# Mutating a nanobody against a putative pterin-4-alpha-carbinolamine dehydratase

The target is a putative pterin-4-alpha-carbinolamine dehydratase from Alphaproteobacteria: MHKLKENELLALTQDCPRWKIDPDGKSIRADLSFADFKAAFAFMVAVAAEADRLDHHPEWFNVYNRVQIRLTTHDADAVTDRDQALARFIEQAALSSGVSPATSPA

The starting nanobody, numbered sequentially rather than by an antibody scheme: QVQLQESGGGLVQPGGSLRLSCIASGRTFSIDAVGWFRQVPGKERTFVSGINLRRGSTYYVNSVKGRFTISRDRAKNTVYLQMNSLKPEDTAVYYCAAIARYIAIAYWGQGTQVTVSS

This is the structural model for those sequences.
């Protein structure tokens, strides 16, 4: 387990632009919109399966077609390489479920 | 911890009906949504129908709209899938999945076989 340095965090958000760094630098968040609940549900199931495989579970909140996700490593009080791996998986899973472009409105 | 148990599968003729049940036990207050998935051998599980437990909104894939109805009984912690006008292509193992409210955890049942044939 490796805490990401500031440059590694910035590189992650450049590679995966849906992920935003929280003001304290200790977590990253994504706010994802899908076409409907079916797409959001399928996405969440895929994420849960990978979270189990990695033994690392993001926080999330779903309302209809939207899924808000927070990644942090509580034991490290930071974003780690475990969060980085899952953030990259989530980016691809979201694309596979037809996620809206990264500039969704607030 | 949440455990899910499916029941109600079986063998039925084309045009027939079955009702699947997904009974949840454990810390069920933390579940936000339940979905039914089905799996044909050699293929990935595919979404069939889902229900948001807070709002009661329901969703269906196009191939089952008008034939399948998802519903719930809050008192029994049970979600149902009423399957009418069954077709041979509905033959699969059916799984229920529950989505946790605040953490990326999905719970799965063991599956129940539905076979639609003459």
């Amino acid at each position: 387990m490796h805490k990401l340095k500031e440059n590694e965090l910035l590189a992650l958000t450049q590679d995966c632009p849906r992920w935003k760094i929280d003001p304290d630098g200790k977590s990253i968040r994504a706010d994802l919109s899908f076409a409907d609940f079916k797409a959001a549900f399928a996405f969440m199931v895929a994420v849960a399966a990978e979270a189990d495989r990695l033994d690392h579970h993001p926080e999330w909140f779903n309302v209809y077609n939207r899924v808000q996700i927070r990644l942090t490593t509580h034991d490290a009080d930071a974003v780690t390489d475990r969060d980085q791996a899952l953030a990259r998986f989530i980016e691809q899973a979201a694309l596979s479920s037809g996620v809206s472009p990264a500039t969704s409105p607030a | 911890q949440v455990q899910l148990q499916e029941s109600g599968g079986g063998l039925v003729q084309p045009g027939g009906s079955l009702r699947l049940s997904c009974i949840a036990s454990g810390r069920t207050f933390s579940i936000d949504a339940v979905g039914w998935f089905r799996q044909v051998p050699g293929k990935e599980r595919t979404f069939v129908s889902g229900i948001n437990l807070r709002r009661g909104s329901t969703y269906y894939v196009n191939s089952v709209k008008g034939r399948f109805t998802i519903s719930r009984d809050r008192a029994k912690n049970t979600v149902y899938l009423q399957m009418n006008s069954l077709k041979p292509e509905d033959t699969a193992v059916y799984y229920c999945a529950a989505i946790a409210r605040y953490i990326a955890i999905a719970y799965w049942g063991q599956g129940t076989q539905v076979t639609v044939s003459s």

Every structure and binding outcome here is a prediction from a modeled interface, not a measurement.

## Design 1

Mutating the binder's Tyr102 to Leu and Ala106 to Met, both in CDR3, sharply decreases its predicted affinity. Tyr102 shares a backbone hydrogen bond with the target's Trp60 and rests against Phe61, while Ala106 grazes the target's Ala48. The variant cannot be placed reliably, leaving the cause open. The starting nanobody remains the template.

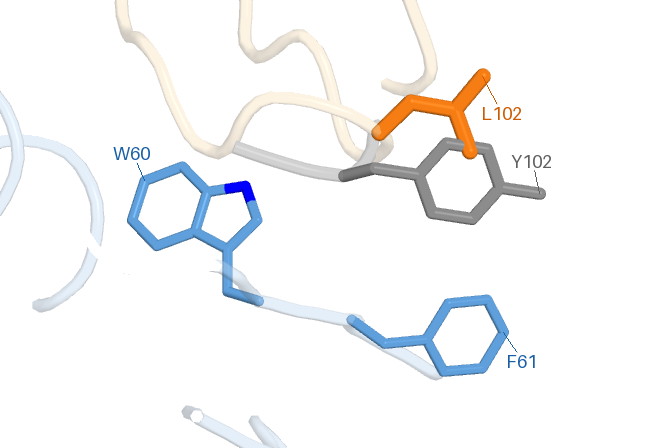
Tyr102 to Leu overlaid on the template's pose near Trp60 and Phe61, with the old side chain gray, the new one orange and target residues blue. Only one of the repeated predictions is pictured each time, with dashes for its possible hydrogen bonds; some don't hold up in repeat predictions, and the text doesn't count them.

## Design 2

My read on Ala104 to Thr with Ile105 to Phe: probably a large loss in modeled affinity. Ala104 nestles against the target's Pro58 and Trp60, bonding backbone to backbone with Pro58; Ile105 leans on the target's His57. No dependable pose emerges, perhaps because branched, polar threonine suits alanine's niche poorly.

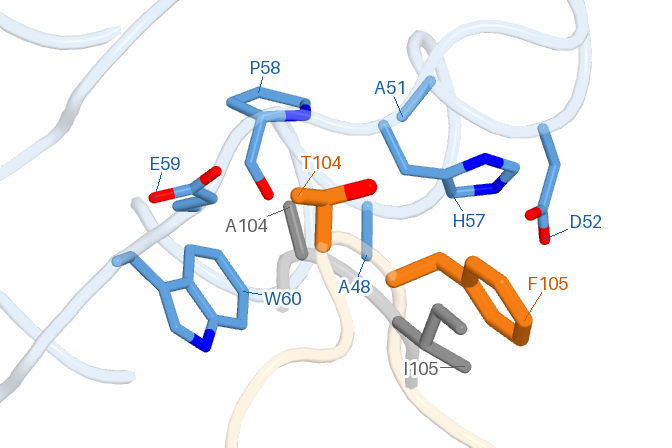
Ala104 to Thr and Ile105 to Phe overlaid on the template's pose near the target's His57, Pro58 and Trp60.

## Design 3

For the Asn52 to Asp, Ala104 to Pro variant, the interface is predicted to bind far worse. Asn52, in CDR2, only brushes the target's Asn62. The new pose is uncertain, but proline has no backbone NH and restricts the chain, which could disturb the pairing with the target's Pro58.

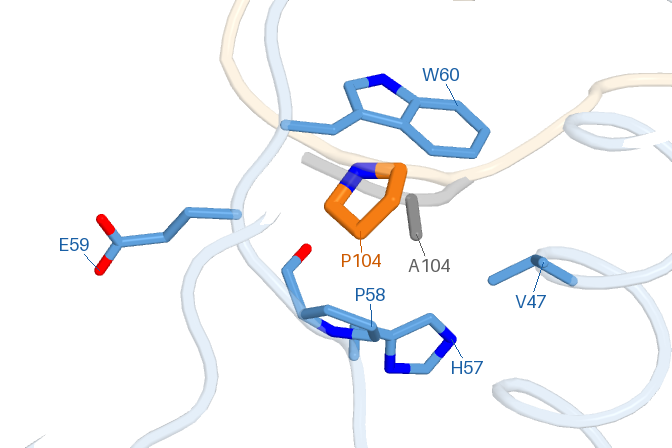
Ala104 to Pro overlaid on the template's pose near the target's Pro58 and Trp60.

## Design 4

With Ile99 to Tyr and Ala104 to Ile, the target is expected to find the binder a much looser partner. CDR3's Ile99 sits among the target's helical Phe41, Met44 and Val45 and its strand residue Trp60. Both mutations add bulk at closely fitted positions, so crowding may explain why no trustworthy pose appears.

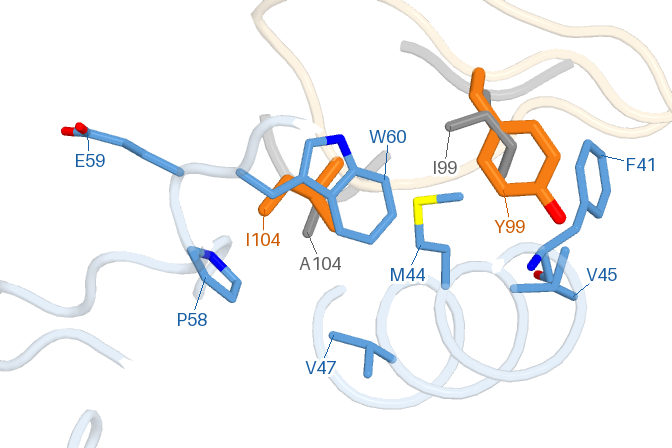
Ile99 to Tyr and Ala104 to Ile overlaid on the template's pose near the target's Phe41, Met44 and Trp60.

## Design 5

The predicted binding outlook for Arg55 to Trp with Ala104 to Tyr is strongly negative. Arg55, in CDR2, has no lasting target contact to lose. Suspicion therefore falls on fitting a ring into alanine's place beside the target's Pro58 and Trp60, though the unresolved pose cannot confirm this.

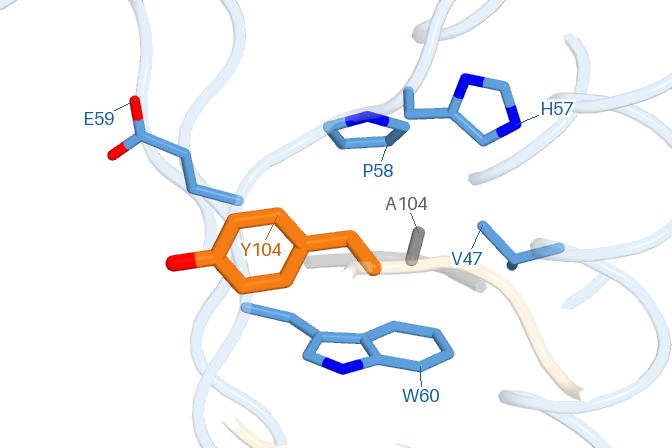
Ala104 to Tyr overlaid on the template's pose near the target's Pro58 and Trp60.

## Design 6

Changing Ile99 to Val and Ala100 to Gly decreases the binder's predicted affinity. Val99 still meets the target's Phe41 and Met44 but no longer reaches Val45 or Trp60. Gly100 preserves the backbone hydrogen bond to the target's Trp60. A less completely filled hydrophobic patch, or a floppier loop, could account for the loss.

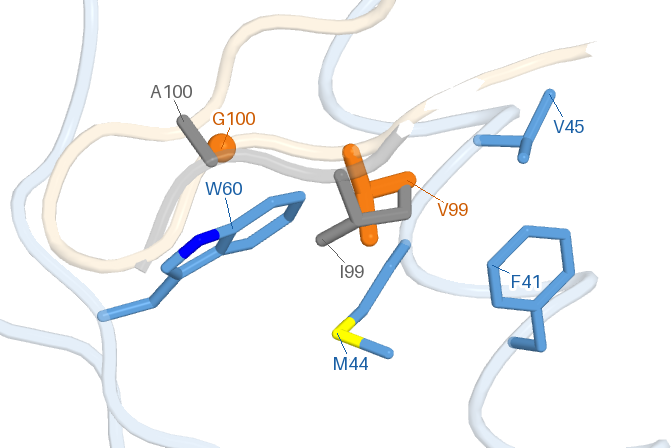
Ile99 to Val and Ala100 to Gly beside the target's Phe41, Met44, Val45 and Trp60.

## Design 7

Val34 to Phe with Gly50 to Leu probably means a large loss in modeled affinity. Val34 in CDR1 and Gly50 in CDR2 just skim the target's Phe41 and Phe37, respectively. The variant finds no convincing placement, a hint that light contact need not mean spare room.

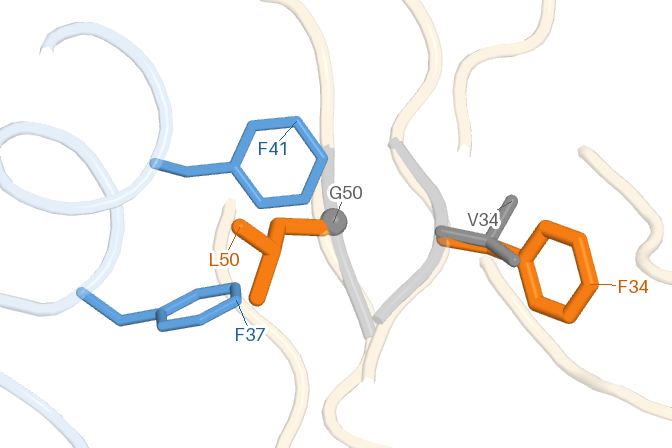
Val34 to Phe and Gly50 to Leu overlaid on the template's pose near the target's Phe37 and Phe41.

## Design 8

The Arg54 to Phe, Ile103 to Leu variant is predicted to bind far worse. In CDR2, Phe54 gives up arginine's hydrogen bond to the target's Asn62 backbone and gains nothing steady. Leu103 keeps its backbone bond to the target's Trp60 but shifts from His57 to Glu59, and the binder's Tyr102 leaves the target's Phe61. These losses may add up.

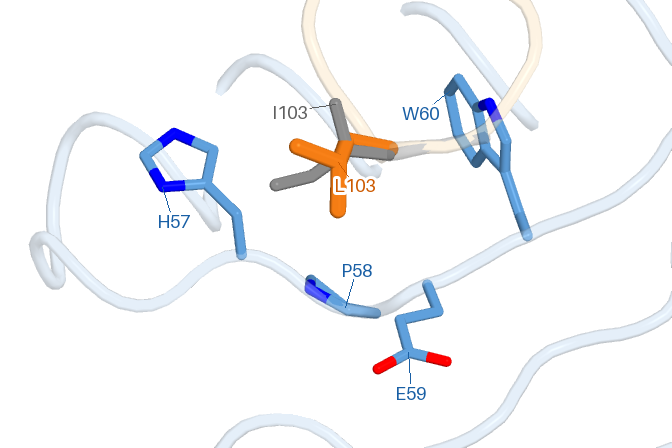
Ile103 to Leu beside the target's His57, Glu59 and Trp60.

## Design 9

Arg101 to Asn with Ile105 to Ala should make a much looser partner, by prediction. Arg101 only grazes the target's Trp60 and Phe61, whereas Ile105 lies against its His57. The model yields no firm pose; alanine may be too short to cover the histidine ring.

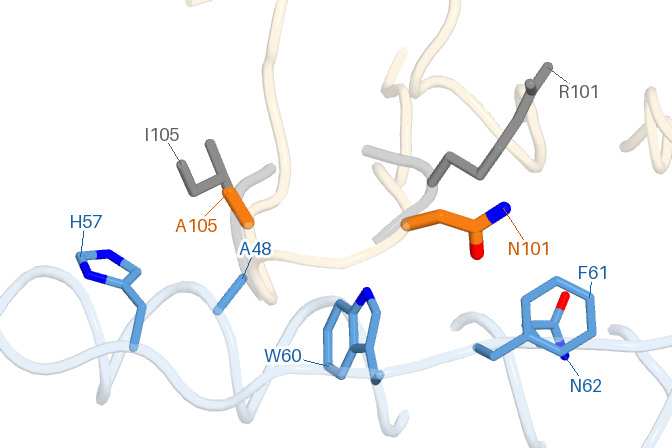
Arg101 to Asn and Ile105 to Ala with the target's His57, Trp60 and Phe61.

## Design 10

For Arg55 to Tyr with Ala104 to Val, the predicted outlook is negative. Tyr55 reaches the target's Val63. Val104 keeps alanine's contacts and adds the target's Val47, Ala48 and Ala51, while the binder's Arg54 loses its bond to the target's Asn62. The contacts do not clearly explain the decline, though valine may strain a snug site.

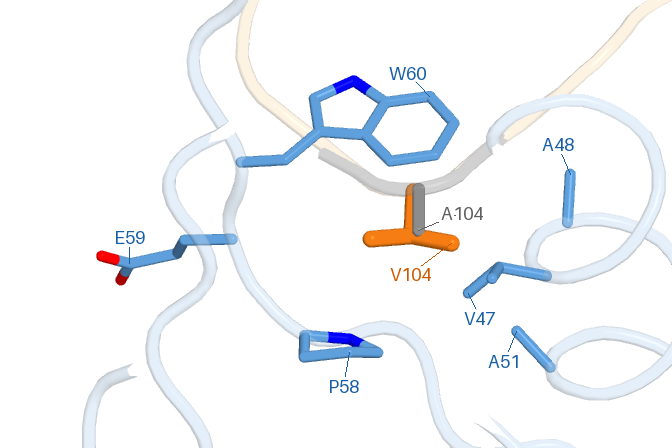
Ala104 to Val among the target's Val47, Ala48, Ala51, Pro58 and Trp60.

## Design 11

Mutating Tyr59 to Ala and Arg101 to Thr leaves predicted affinity about the same. Ala59, in CDR2, still meets the target's Phe37 and adds Lys38, while Thr101 drops arginine's faint contacts. Neither original side chain seems essential, but the template stays unchanged.

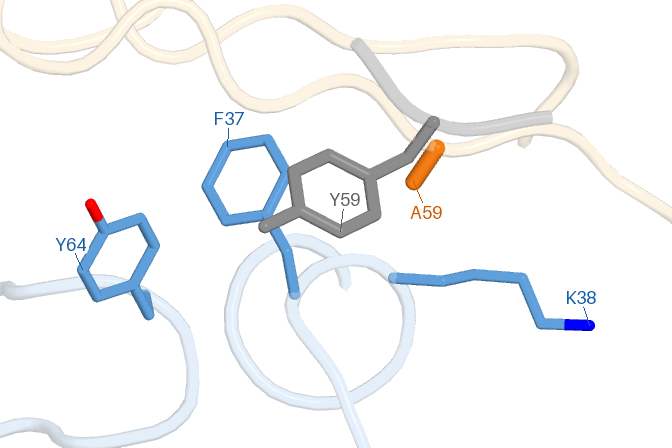
Tyr59 to Ala beside the target's Phe37, Lys38 and Tyr64.

## Design 12

My read on Gly50 to Phe with Ile105 to Leu: probably a steep fall in modeled affinity. The template's light touch on the target's Phe37 and its contact with His57 give way to an uncertain pose. As in design 7, a large side chain at binder position 50 may obstruct the approach.

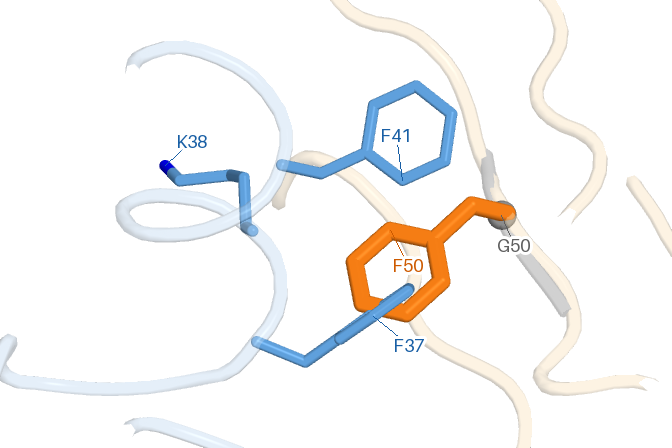
Gly50 to Phe overlaid on the template's pose near the target's Phe37, Lys38 and Phe41.

## Design 13

With Ile103 to Leu and Ala104 to Gly, the interface is predicted to bind much worse. The original residues make backbone bonds to the target's Trp60 and Pro58, but the variant has no reliable placement. Glycine removes a well-seated methyl group and adds flexibility, although Leu103, also present in design 8, may contribute.

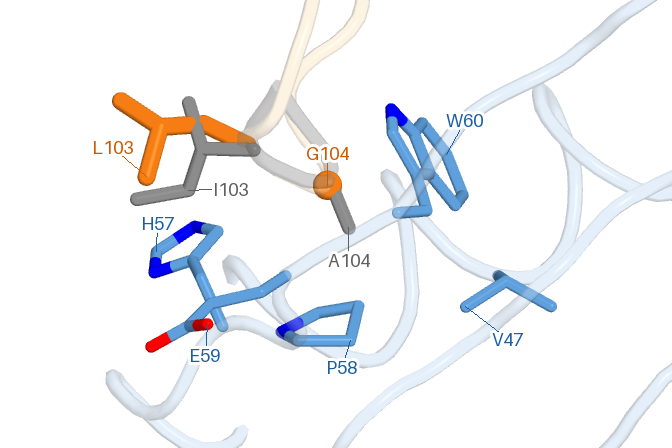
Ile103 to Leu and Ala104 to Gly overlaid on the template's pose near the target's His57, Pro58 and Trp60.

## Design 14

If Asn52 becomes Ser and Tyr59 becomes Asn, the target is expected to find a far looser partner. Asn52 brushes the target's Asn62, Tyr59 rests on its Phe37, and the variant's pose is unresolved. Since design 11 tolerates Ala59, losing the ring is an insufficient explanation; a polar amide may suit the phenylalanine poorly.

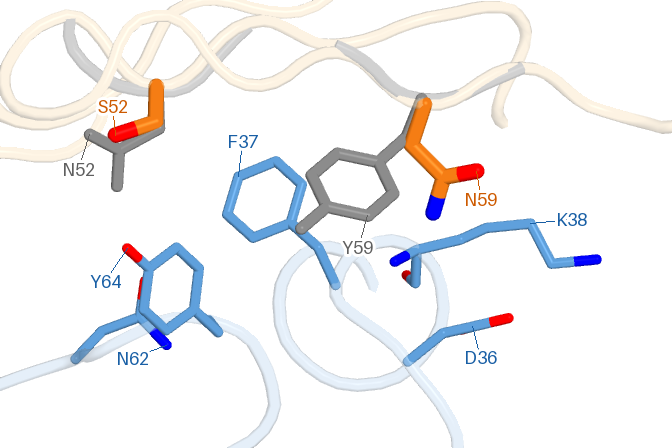
Asn52 to Ser and Tyr59 to Asn overlaid on the template's pose near the target's Phe37 and Asn62.

## Design 15

The predicted outlook for Asp32 to Asn with Arg55 to Leu is positive. In CDR1, a glancing contact with the target's Asn62 becomes a hydrogen bond, perhaps because an amide can donate as well as accept. Leu55 gains nonpolar contact with the target's Tyr64. Together these apparently outweigh two losses: binder Phe47 leaves target Phe41, and binder Arg54 releases target Asn62. This design becomes the template.

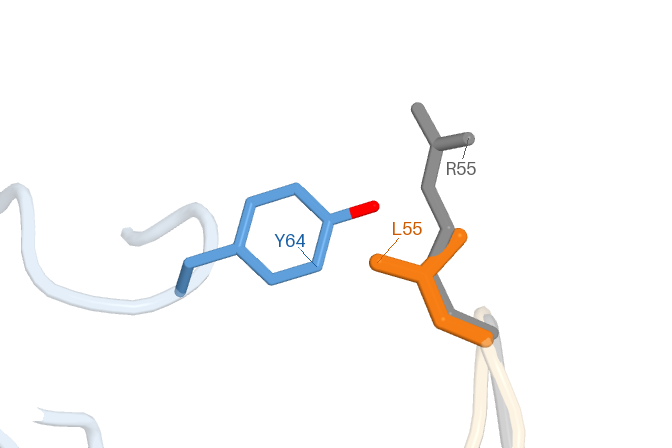
Arg55 to Leu beside the target's Tyr64.

## Design 16

Changing Ala33 to Tyr and Ile103 to Val decreases predicted affinity. In CDR1, Tyr33 retains the target's Phe37 and Phe41 and adds hydrogen bonds to Asn62, but the binder's Asn32 loses its own bond there. Val103 keeps its backbone bond yet loses the target's His57. Framework contacts reshuffle and binder Ile99 leaves target Met44, so the gains may come at the expense of fit. Design 15 remains the template.

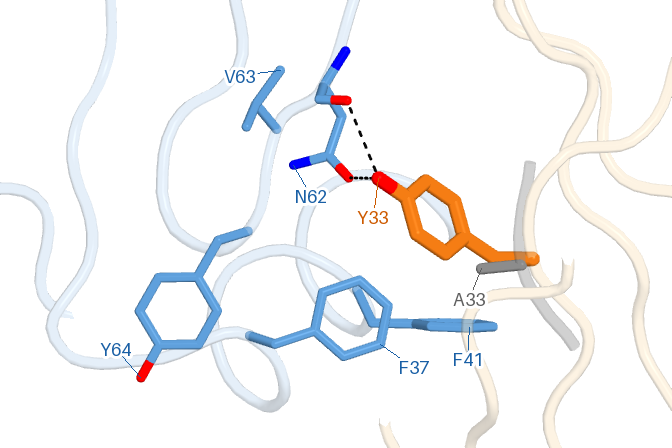
Ala33 to Tyr beside the target's Phe37, Phe41 and Asn62.

## Design 17

Asn52 to Glu with Ile105 to Tyr probably brings a gain in modeled affinity. Glu52 only skims the target's Phe37, while Tyr105 keeps the contact with His57, where two rings may fit well. The binder's Tyr59 and Ala97 gain the target's Tyr64 and Phe41, respectively; binder Leu55 leaves Tyr64, and binder Ile103 moves from target His57 to Glu59. Neither mutation can be credited alone, and both enter the template.

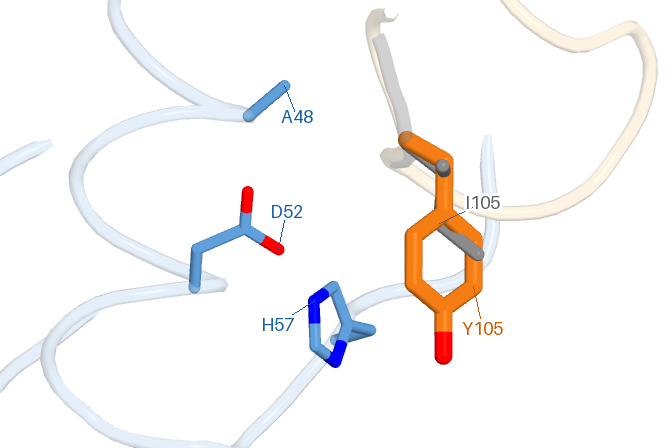
Ile105 to Tyr beside the target's Ala48, Asp52 and His57.

## Design 18

For the Tyr102 to Arg, Ile103 to Tyr variant, the interface is predicted to bind better. Both positions keep their backbone bonds to the target's Trp60, and Tyr103 still lies against its Glu59. The binder's Phe47 gains the target's Phe37, and its Ala106 gains the target's Val45. With the direct contacts unchanged, improved overall seating is a plausible reason. Both mutations are kept.

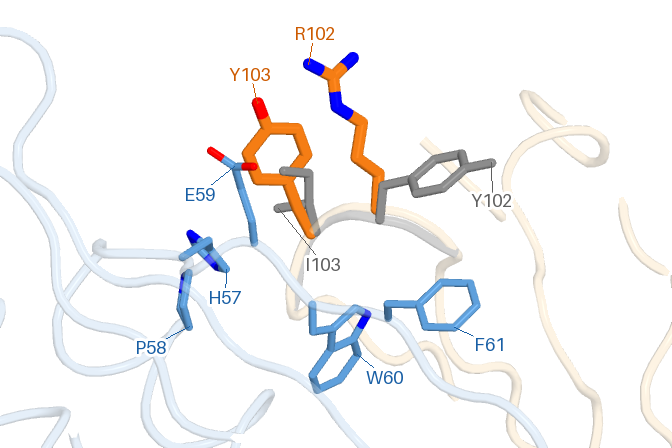
Tyr102 to Arg and Ile103 to Tyr beside the target's Glu59, Trp60 and Phe61.

## The resulting nanobody

Design 18 is the best overall, with a confidently modeled interface and far better predicted binding than the start. It carries Asn32, Glu52, Leu55, Arg102, Tyr103 and Tyr105: QVQLQESGGGLVQPGGSLRLSCIASGRTFSINAVGWFRQVPGKERTFVSGIELRLGSTYYVNSVKGRFTISRDRAKNTVYLQMNSLKPEDTAVYYCAAIARRYAYAYWGQGTQVTVSS

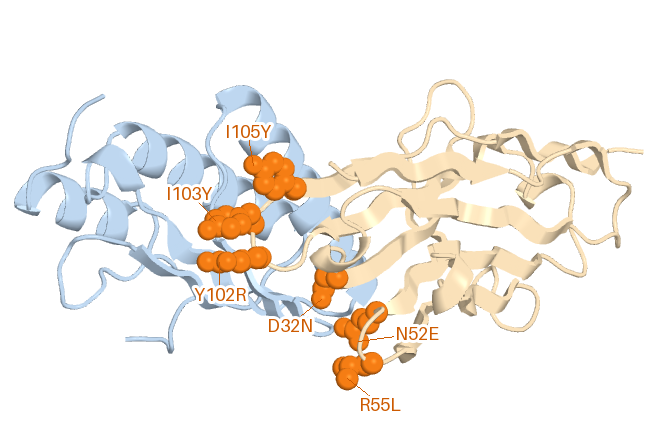
The final complex, target pale blue and binder pale orange, with side chains that differ from the start as orange spheres.

## What this target wants

The predictions favor nonpolar cover for the target's helical Phe37, Phe41, Met44 and Val45. The binder supplies it through Ala33, Tyr59, Ala97, Ile99 and Ala106, helped by framework Phe37, Phe47 and Trp108. Isoleucine appears the best size tried at position 99.

They also favor backbone hydrogen bonds from binder positions 100, 102 and 103 to the target's Trp60, and from Ala104 to its Pro58. Around these, the best design sets Tyr103 against the target's Glu59 and Tyr105 against its His57. Polar Asn32 bonds to the target's Asn62, and Glu52 now bonds to its Tyr64 backbone.

Because mutations come in pairs, the cautions are inferences. The predictions argue against replacing the binder's Ala104, adding bulk at Gly50, or putting leucine or valine at position 103, and they do not reward extra contacts that unsettle the existing fit.